# Side-chain recognition between a minibinder and the tellurite resistance protein TerB

Target, TerB from Bacteroidota (possibly a single domain): MNKERLYDAFGELIYTLAMADGLIQAEELQALDRILKGHPWASQIKWSFDYEANKALDLQDVYKKALNTFAEHGQDKEYTYLIDILQEVAKASDRIDTQEQKMIERFQQDLRENFITEMERRKLV

Starting minibinder, 68 residues: MEELRKELKELKDEAFSLLNQAEEAIARISTSENPKEVFVEALILLFKAAIVQYAYRKVADEIEELEN

Co-folded model of the target and the binder:
Amino acid sequence: MNKERLYDAFGELIYTLAMADGLIQAEELQALDRILKGHPWASQIKWSFDYEANKALDLQDVYKKALNTFAEHGQDKEYTYLIDILQEVAKASDRIDTQEQKMIERFQQDLRENFITEMERRKLV
Amino acid sequence: MEELRKELKELKDEAFSLLNQAEEAIARISTSENPKEVFVEALILLFKAAIVQYAYRKVADEIEELEN
């Protein structure tokens, strides 16, 4: 996994957060621009975010794509920067659509159920 | 081999711990003063869980290769 794909995934995940109430707030865009200022990969993150915003893709698909990238990449110290971005964007807006809450709840359930199924299939632990 | 199986168990335990924490955070979204911040808490826990689950799969694959 190269760094370009990693920072693409940052943009994807930030996009899913910004769209969590069904629209991207101007304050969220301003917060994103402020925190991205000066980071070596800021343009890659912003391009990825803007790409998703223009594609109008299913949020579930964008969300799943980003998380799969993180899973395959593994641990990285850059995740602290991603966490900072997510927290700053979240401070700019305080609403979550009921559909978005159900989406993350279902994703949590799927991660658990698929993992249990895999563990039972392998019978290693 | 014993070390790999110990690591596998630790990864399993960590994955479920992260998933349980995410479930608790998700349950708090609708009652929070700051729902989007709680959503981010859950999101962070879920991407950490996905990373741990992938690590579990890699260790499991290694064990299965050695047992052939």

The site was mostly helical. On the target, Leu13, Leu17, Tyr63, Phe70, Ile83, Ile104 and Leu111 formed a largely hydrophobic surface for the binder's second helix. Both binder helices met the target's final stretch, from Ile104 to Val125, which included the charged Arg112, Glu118 and Arg122. All structures and outcomes here were computed by a model, not measured in an assay.

## Design 1

Against the starting design, L46Y/I51L/R57D was predicted to give a far poorer binder. Leu46 had rested on target Ile104, Gln108 and Leu111, Ile51 had lain against target Phe70 and Tyr79, and Arg57 had paired with target Glu118. Crowding by tyrosine or repulsion by aspartate might have been responsible, but the model could not place this binder reliably.

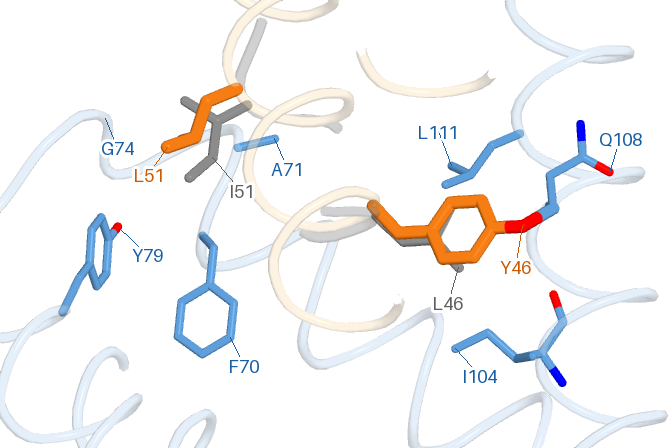
I51L and L46Y near target Phe70, Tyr79, Ile104 and Leu111, with old side chains gray, new ones orange and target residues blue. Each close-up shows one of several predicted models, with close polar atoms joined by dashes; the discussion ignores those that don't recur across predictions.

## Design 2

E23F left predicted affinity about the same. Binder position 23, in the first helix, traded a salt bridge with target Arg112 for packing on target Gln108, while binder Phe16 reached Arg112. The ion pair appeared dispensable.

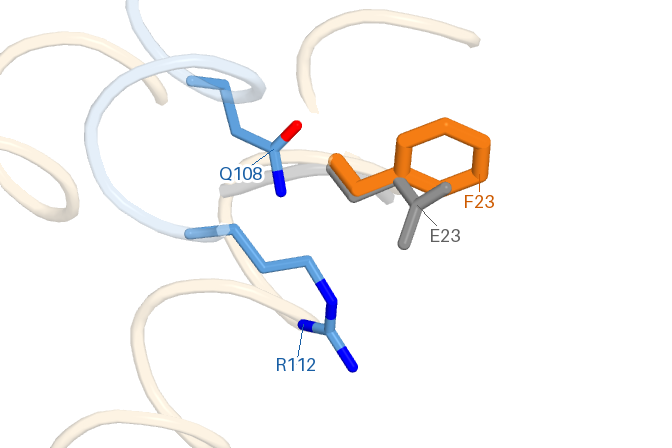
E23F beside target Gln108 and Arg112.

## Design 3

The complex bearing F39Y/Y54K was likely about as tight as that of the best design so far. Tyr39 kept the old ring's packing and added a hydrogen bond to target Tyr63, while Lys54 formed a salt bridge with target Glu72. The new polar contacts perhaps only repaid the cost of shedding water.

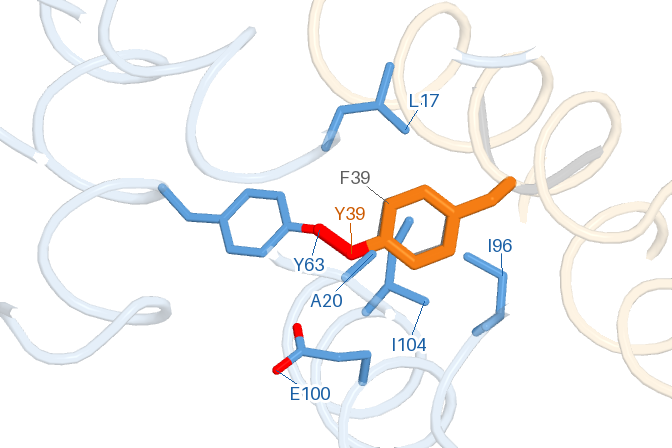
F39Y among target Leu17, Tyr63, Ile96 and Ile104.

## Design 4

For predicted binding, K36R/V40Q/D61E was strongly detrimental. Near the start of the second helix, Arg36 lost the lysine's contacts with target Leu17 and Glu28 and paired with target Glu100. Gln40 also left Leu17, hydrogen-bonding to the backbone of target Leu86, while Glu61 kept the bridge to target Arg122. Uncovering the hydrophobic Leu17 was a plausible cause, though no replacement was isolated.

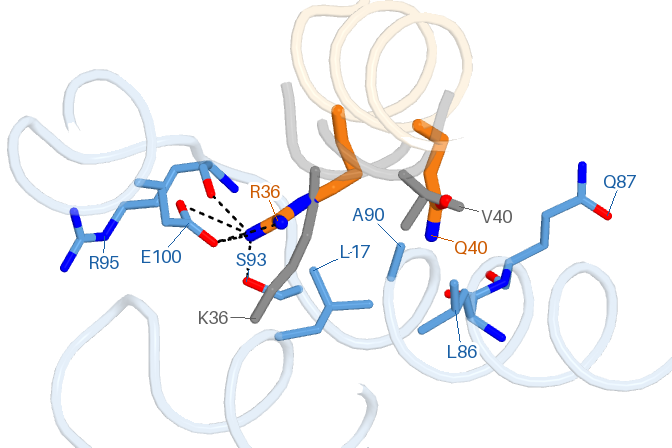
K36R and V40Q near target Leu17, Leu86, Ala90 and Glu100.

## Design 5

A42F/Q53I/Y56E was predicted to fall far short of the best design so far. Ala42 had only grazed target Ile104, Gln53 had hydrogen-bonded to the backbone of target Leu111, and Tyr56 had covered target Phe115 and Met119. Added bulk, a lost hydrogen bond or charge beside hydrophobic residues could each have hurt, but no dependable arrangement emerged to distinguish them.

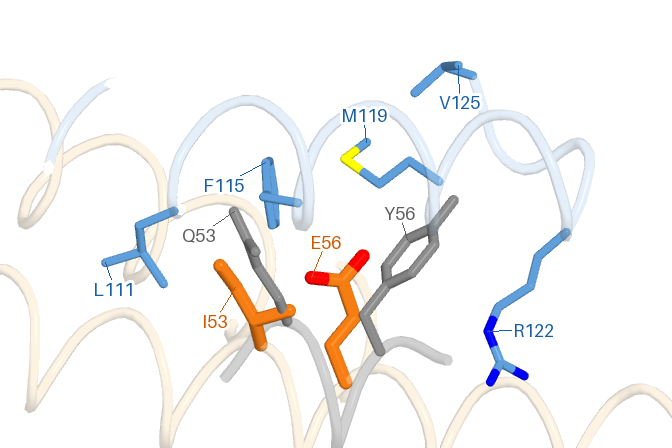
Y56E and Q53I near target Leu111, Phe115 and Met119.

## Design 6

With E23Q/Y56R, predicted binding held steady. Gln23 gave up the bridge to target Arg112. Arg56 still lay on target Phe115 and Met119, presumably through its long aliphatic stem, so an aromatic ring seemed unnecessary there.

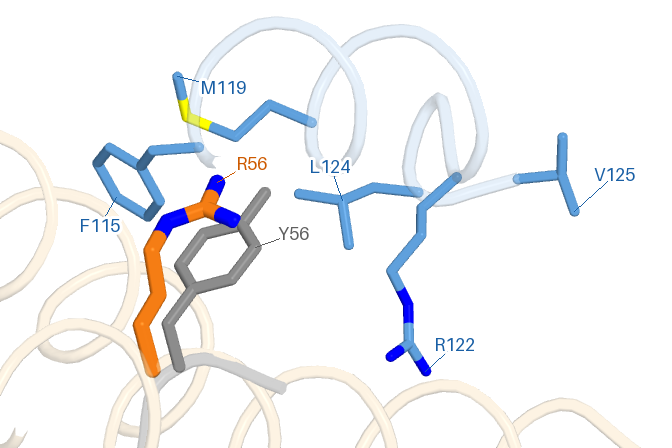
Y56R beside target Phe115, Met119 and Val125.

## Design 7

K9E was predicted to leave the binder essentially unchanged. Lys9, in the first helix, had only brushed target Val125, and glutamate made no lasting contact. Charge seemed to matter little at this edge.

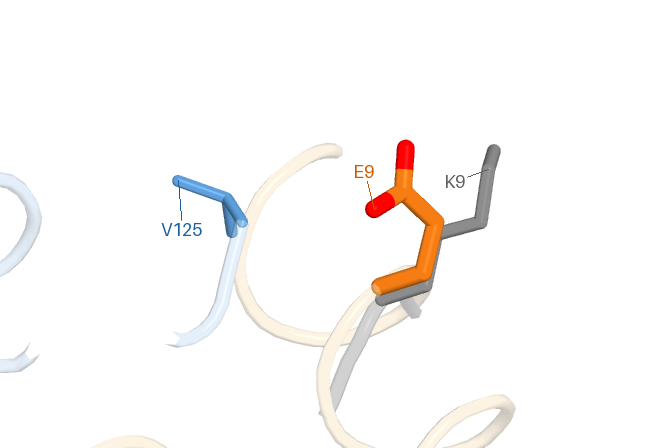
K9E near target Val125.

## Design 8

D61P roughly maintained computed affinity. The binder lost one salt bridge to target Arg122 and some contacts with target Leu124 and Val125. Proline usually disturbs a helix, but its position near the chain's end may have limited the cost.

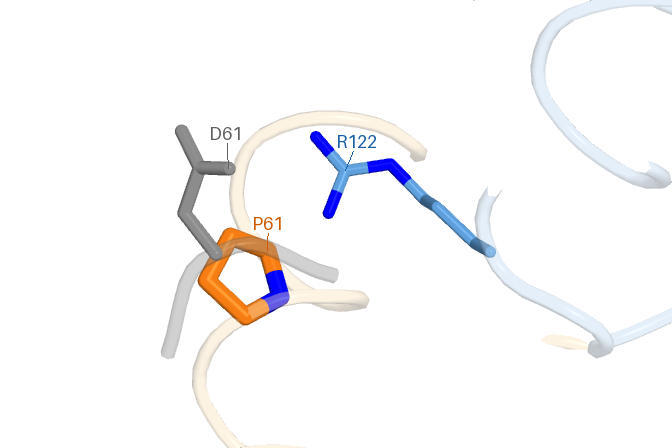
D61P beside target Arg122.

## Design 9

The complex bearing E23Y was likely no tighter or looser than that of the best design so far. Like phenylalanine, Tyr23 settled on target Gln108 in place of the bridge to target Arg112, again suggesting a permissive position.

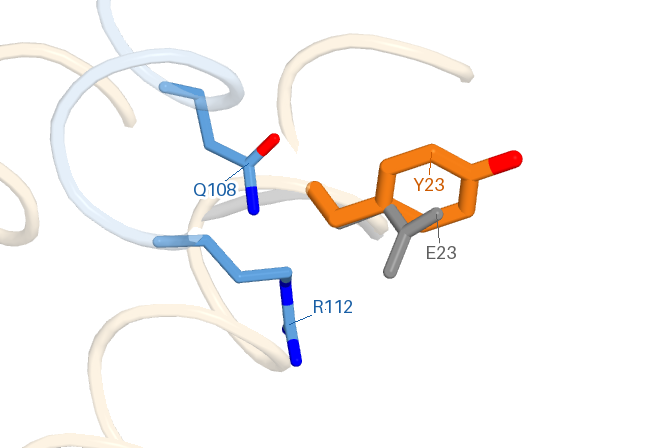
E23Y beside target Gln108 and Arg112.

## Design 10

For predicted binding, Y56F was neutral. Phe56 stayed on target Phe115 and Met119 and exchanged target Val125 for Leu124. The hydroxyl apparently contributed little.

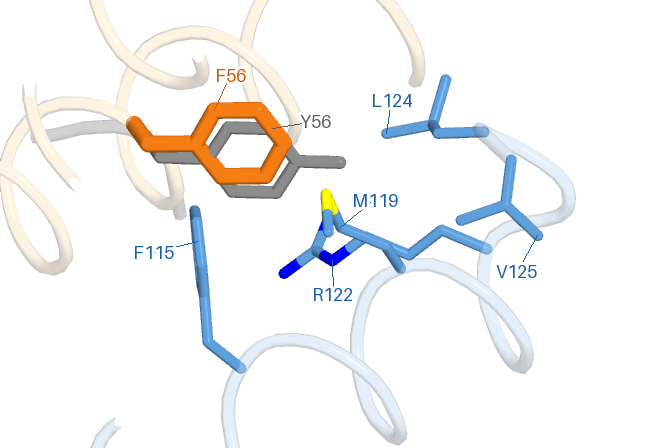
Y56F among target Phe115, Met119, Leu124 and Val125.

## Design 11

Q21K/L43M was predicted to outperform the starting design, and became the best design so far. Binder position 21 had no persistent target contact before or after. In the second helix, Met43 kept target Leu13 and Tyr63 and reached Leu17 instead of Ile104. Flexible methionine may have fitted this hydrophobic patch better, although an indirect contribution from Lys21 could not be excluded.

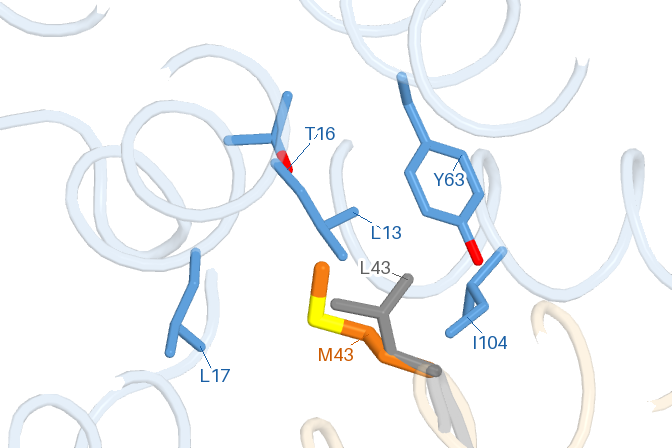
L43M among target Leu13, Leu17, Tyr63 and Ile104.

## Design 12

With L46Q, predicted binding improved, and the replacement was carried forward. Leucine had offered only packing. Gln46 still touched target Ile104 and Leu111, and added hydrogen bonds to target Tyr63, Gln108 and the Ile104 backbone. This seemingly hydrophobic pocket thus held polar partners, which an amide of roughly leucine's size could probably satisfy without crowding.

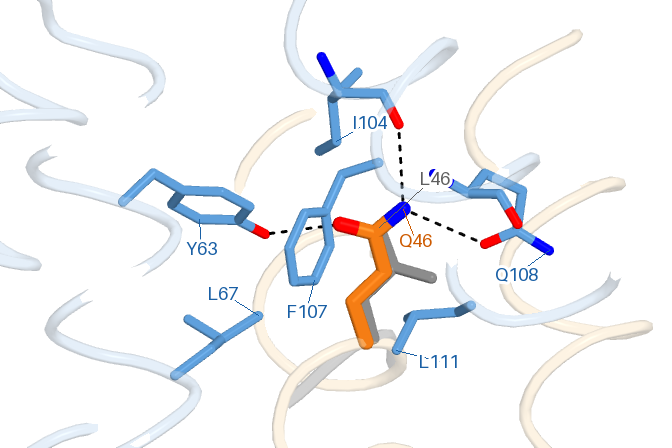
L46Q among target Tyr63, Ile104, Gln108 and Leu111.

## Design 13

Against the best design so far, I51P was predicted to give a poorer binder. Pro51 touched target Ala71 and Gly74 but lost Phe70, Gln75 and Tyr79. Reduced packing on the aromatic rings and strain in the middle of the binder's helix were both plausible causes.

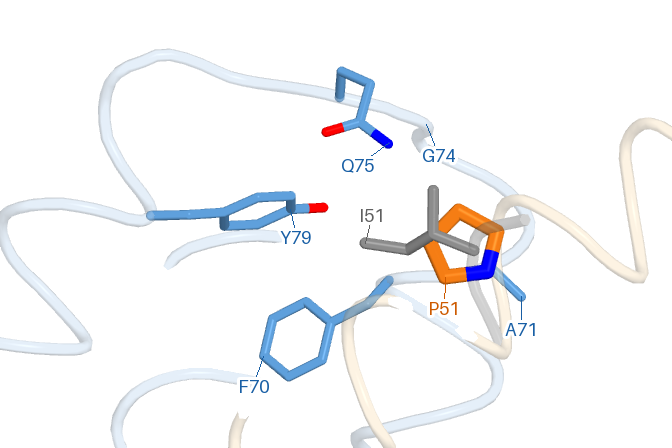
I51P near target Phe70, Ala71, Gly74 and Tyr79.

## Design 14

S30D/F39M/V40F left computed affinity about level. Asp30 hydrogen-bonded to target Gln101, Met39 lost target Ile96, and Phe40 kept target Leu17 while extending to Ile83 and Gln87. Binder Ile44 no longer met Ile83, so gains and losses may have cancelled.

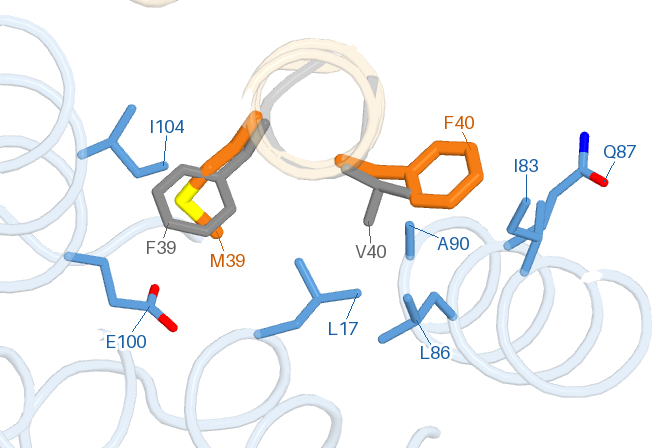
F39M and V40F near target Leu17, Ile83, Leu86 and Ile104.

## Design 15

The complex bearing L19I/F39L/Y54N was likely tighter, making this the best design so far. Ile19 preserved the leucine's contacts with target Gln108, Leu111 and Arg112. The smaller Leu39 kept target Glu100 and Ile104 but released Leu17 and Ile96, while Asn54 hydrogen-bonded to the backbone of target Ala71.

Nearby, binder Met43 gained target Ile104 but lost Leu13, and binder Gln46 reached target Phe107. Smaller side chains may have let the second helix seat better, but the credit belonged to the set.

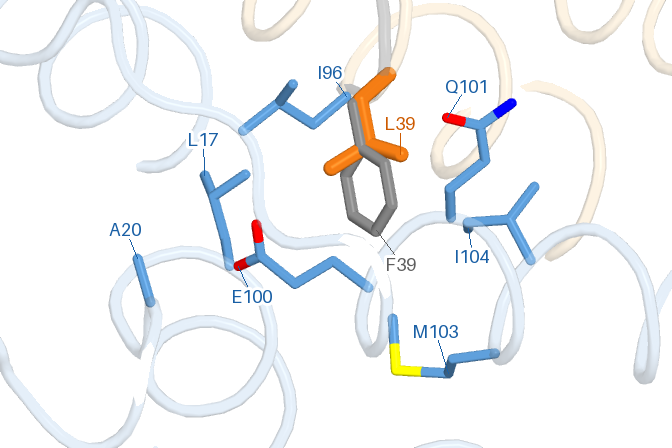
F39L near target Leu17, Ile96, Glu100 and Ile104.

## Design 16

For predicted binding, K12R was neutral. In the first helix, Arg12 kept target Met119 and lost Val125, which binder Lys9 picked up. Either long basic side chain seemed adequate.

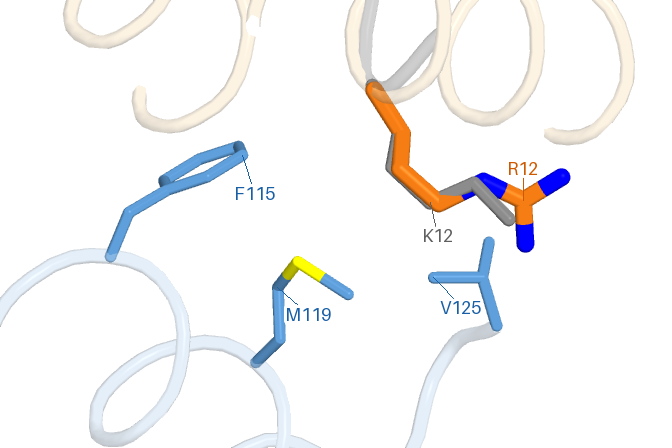
K12R near target Phe115, Met119 and Val125.

## Design 17

K12R/A50L was predicted to roughly match the best design so far. Arg12 behaved as before. Leu50 packed on target Leu67, Asn68, Ala71 and Leu111, where alanine had made little contact. The contacts did not explain why filling this space brought no gain.

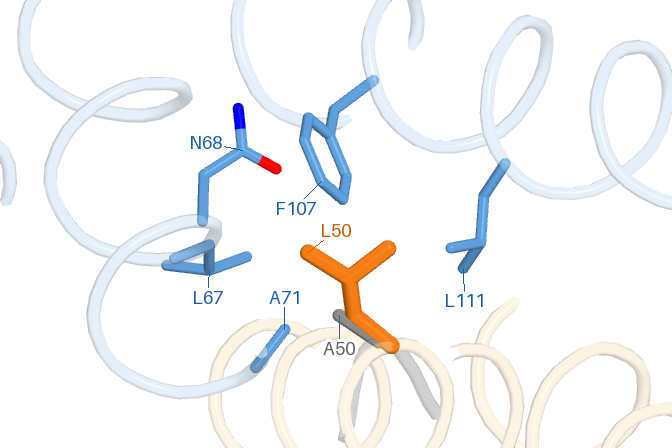
A50L among target Leu67, Asn68, Ala71 and Leu111.

## What the target wanted

Design 15 was the best overall, carrying L19I/Q21K/F39L/L43M/L46Q/Y54N. It was predicted to bind far better than the start, with a confidently modelled interface.

Final sequence: MEELRKELKELKDEAFSLINKAEEAIARISTSENPKEVLVEAMILQFKAAIVQNAYRKVADEIEELEN

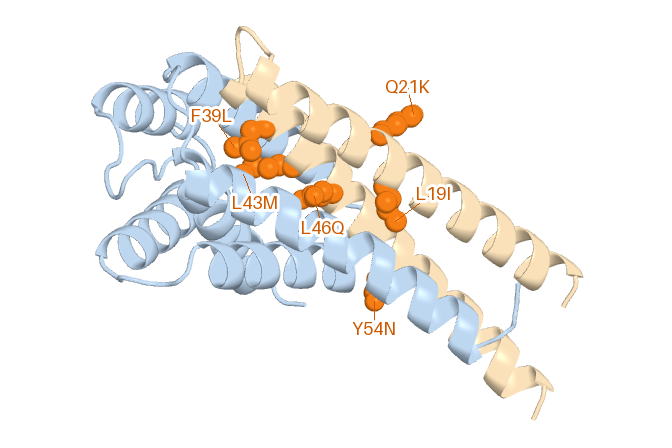
The final complex, with the target pale blue, the binder pale orange and side chains differing from the start as orange spheres.

The predictions favored a mostly hydrophobic second helix with a well-placed polar residue. The clearest preference was glutamine at binder position 46, hydrogen-bonded to target Tyr63, Gln108 and the Ile104 backbone. Around it, they favored nonpolar side chains at binder position 40 on target Leu17, at 43 against target Leu17 and Tyr63, and at 51 against target Phe70 and Tyr79. Met43 and the trio of Ile19, Leu39 and Asn54 were supported only within combined replacements.

Binder Phe16 and Phe47, never replaced, covered the patches around target Phe115 and Phe70, while binder Lys36 and Gln53 supplied polar anchors. Binder positions 9, 12, 23 and 61 tolerated the replacements tried, and 56 accepted an aromatic ring or arginine.

The predictions argued against proline at binder position 51, and against the combinations that altered Lys36 with Val40, put tyrosine at 46 with aspartate at 57, or enlarged Ala42 while replacing Gln53 and making 56 acidic. Extra contacts alone often left predicted binding unchanged.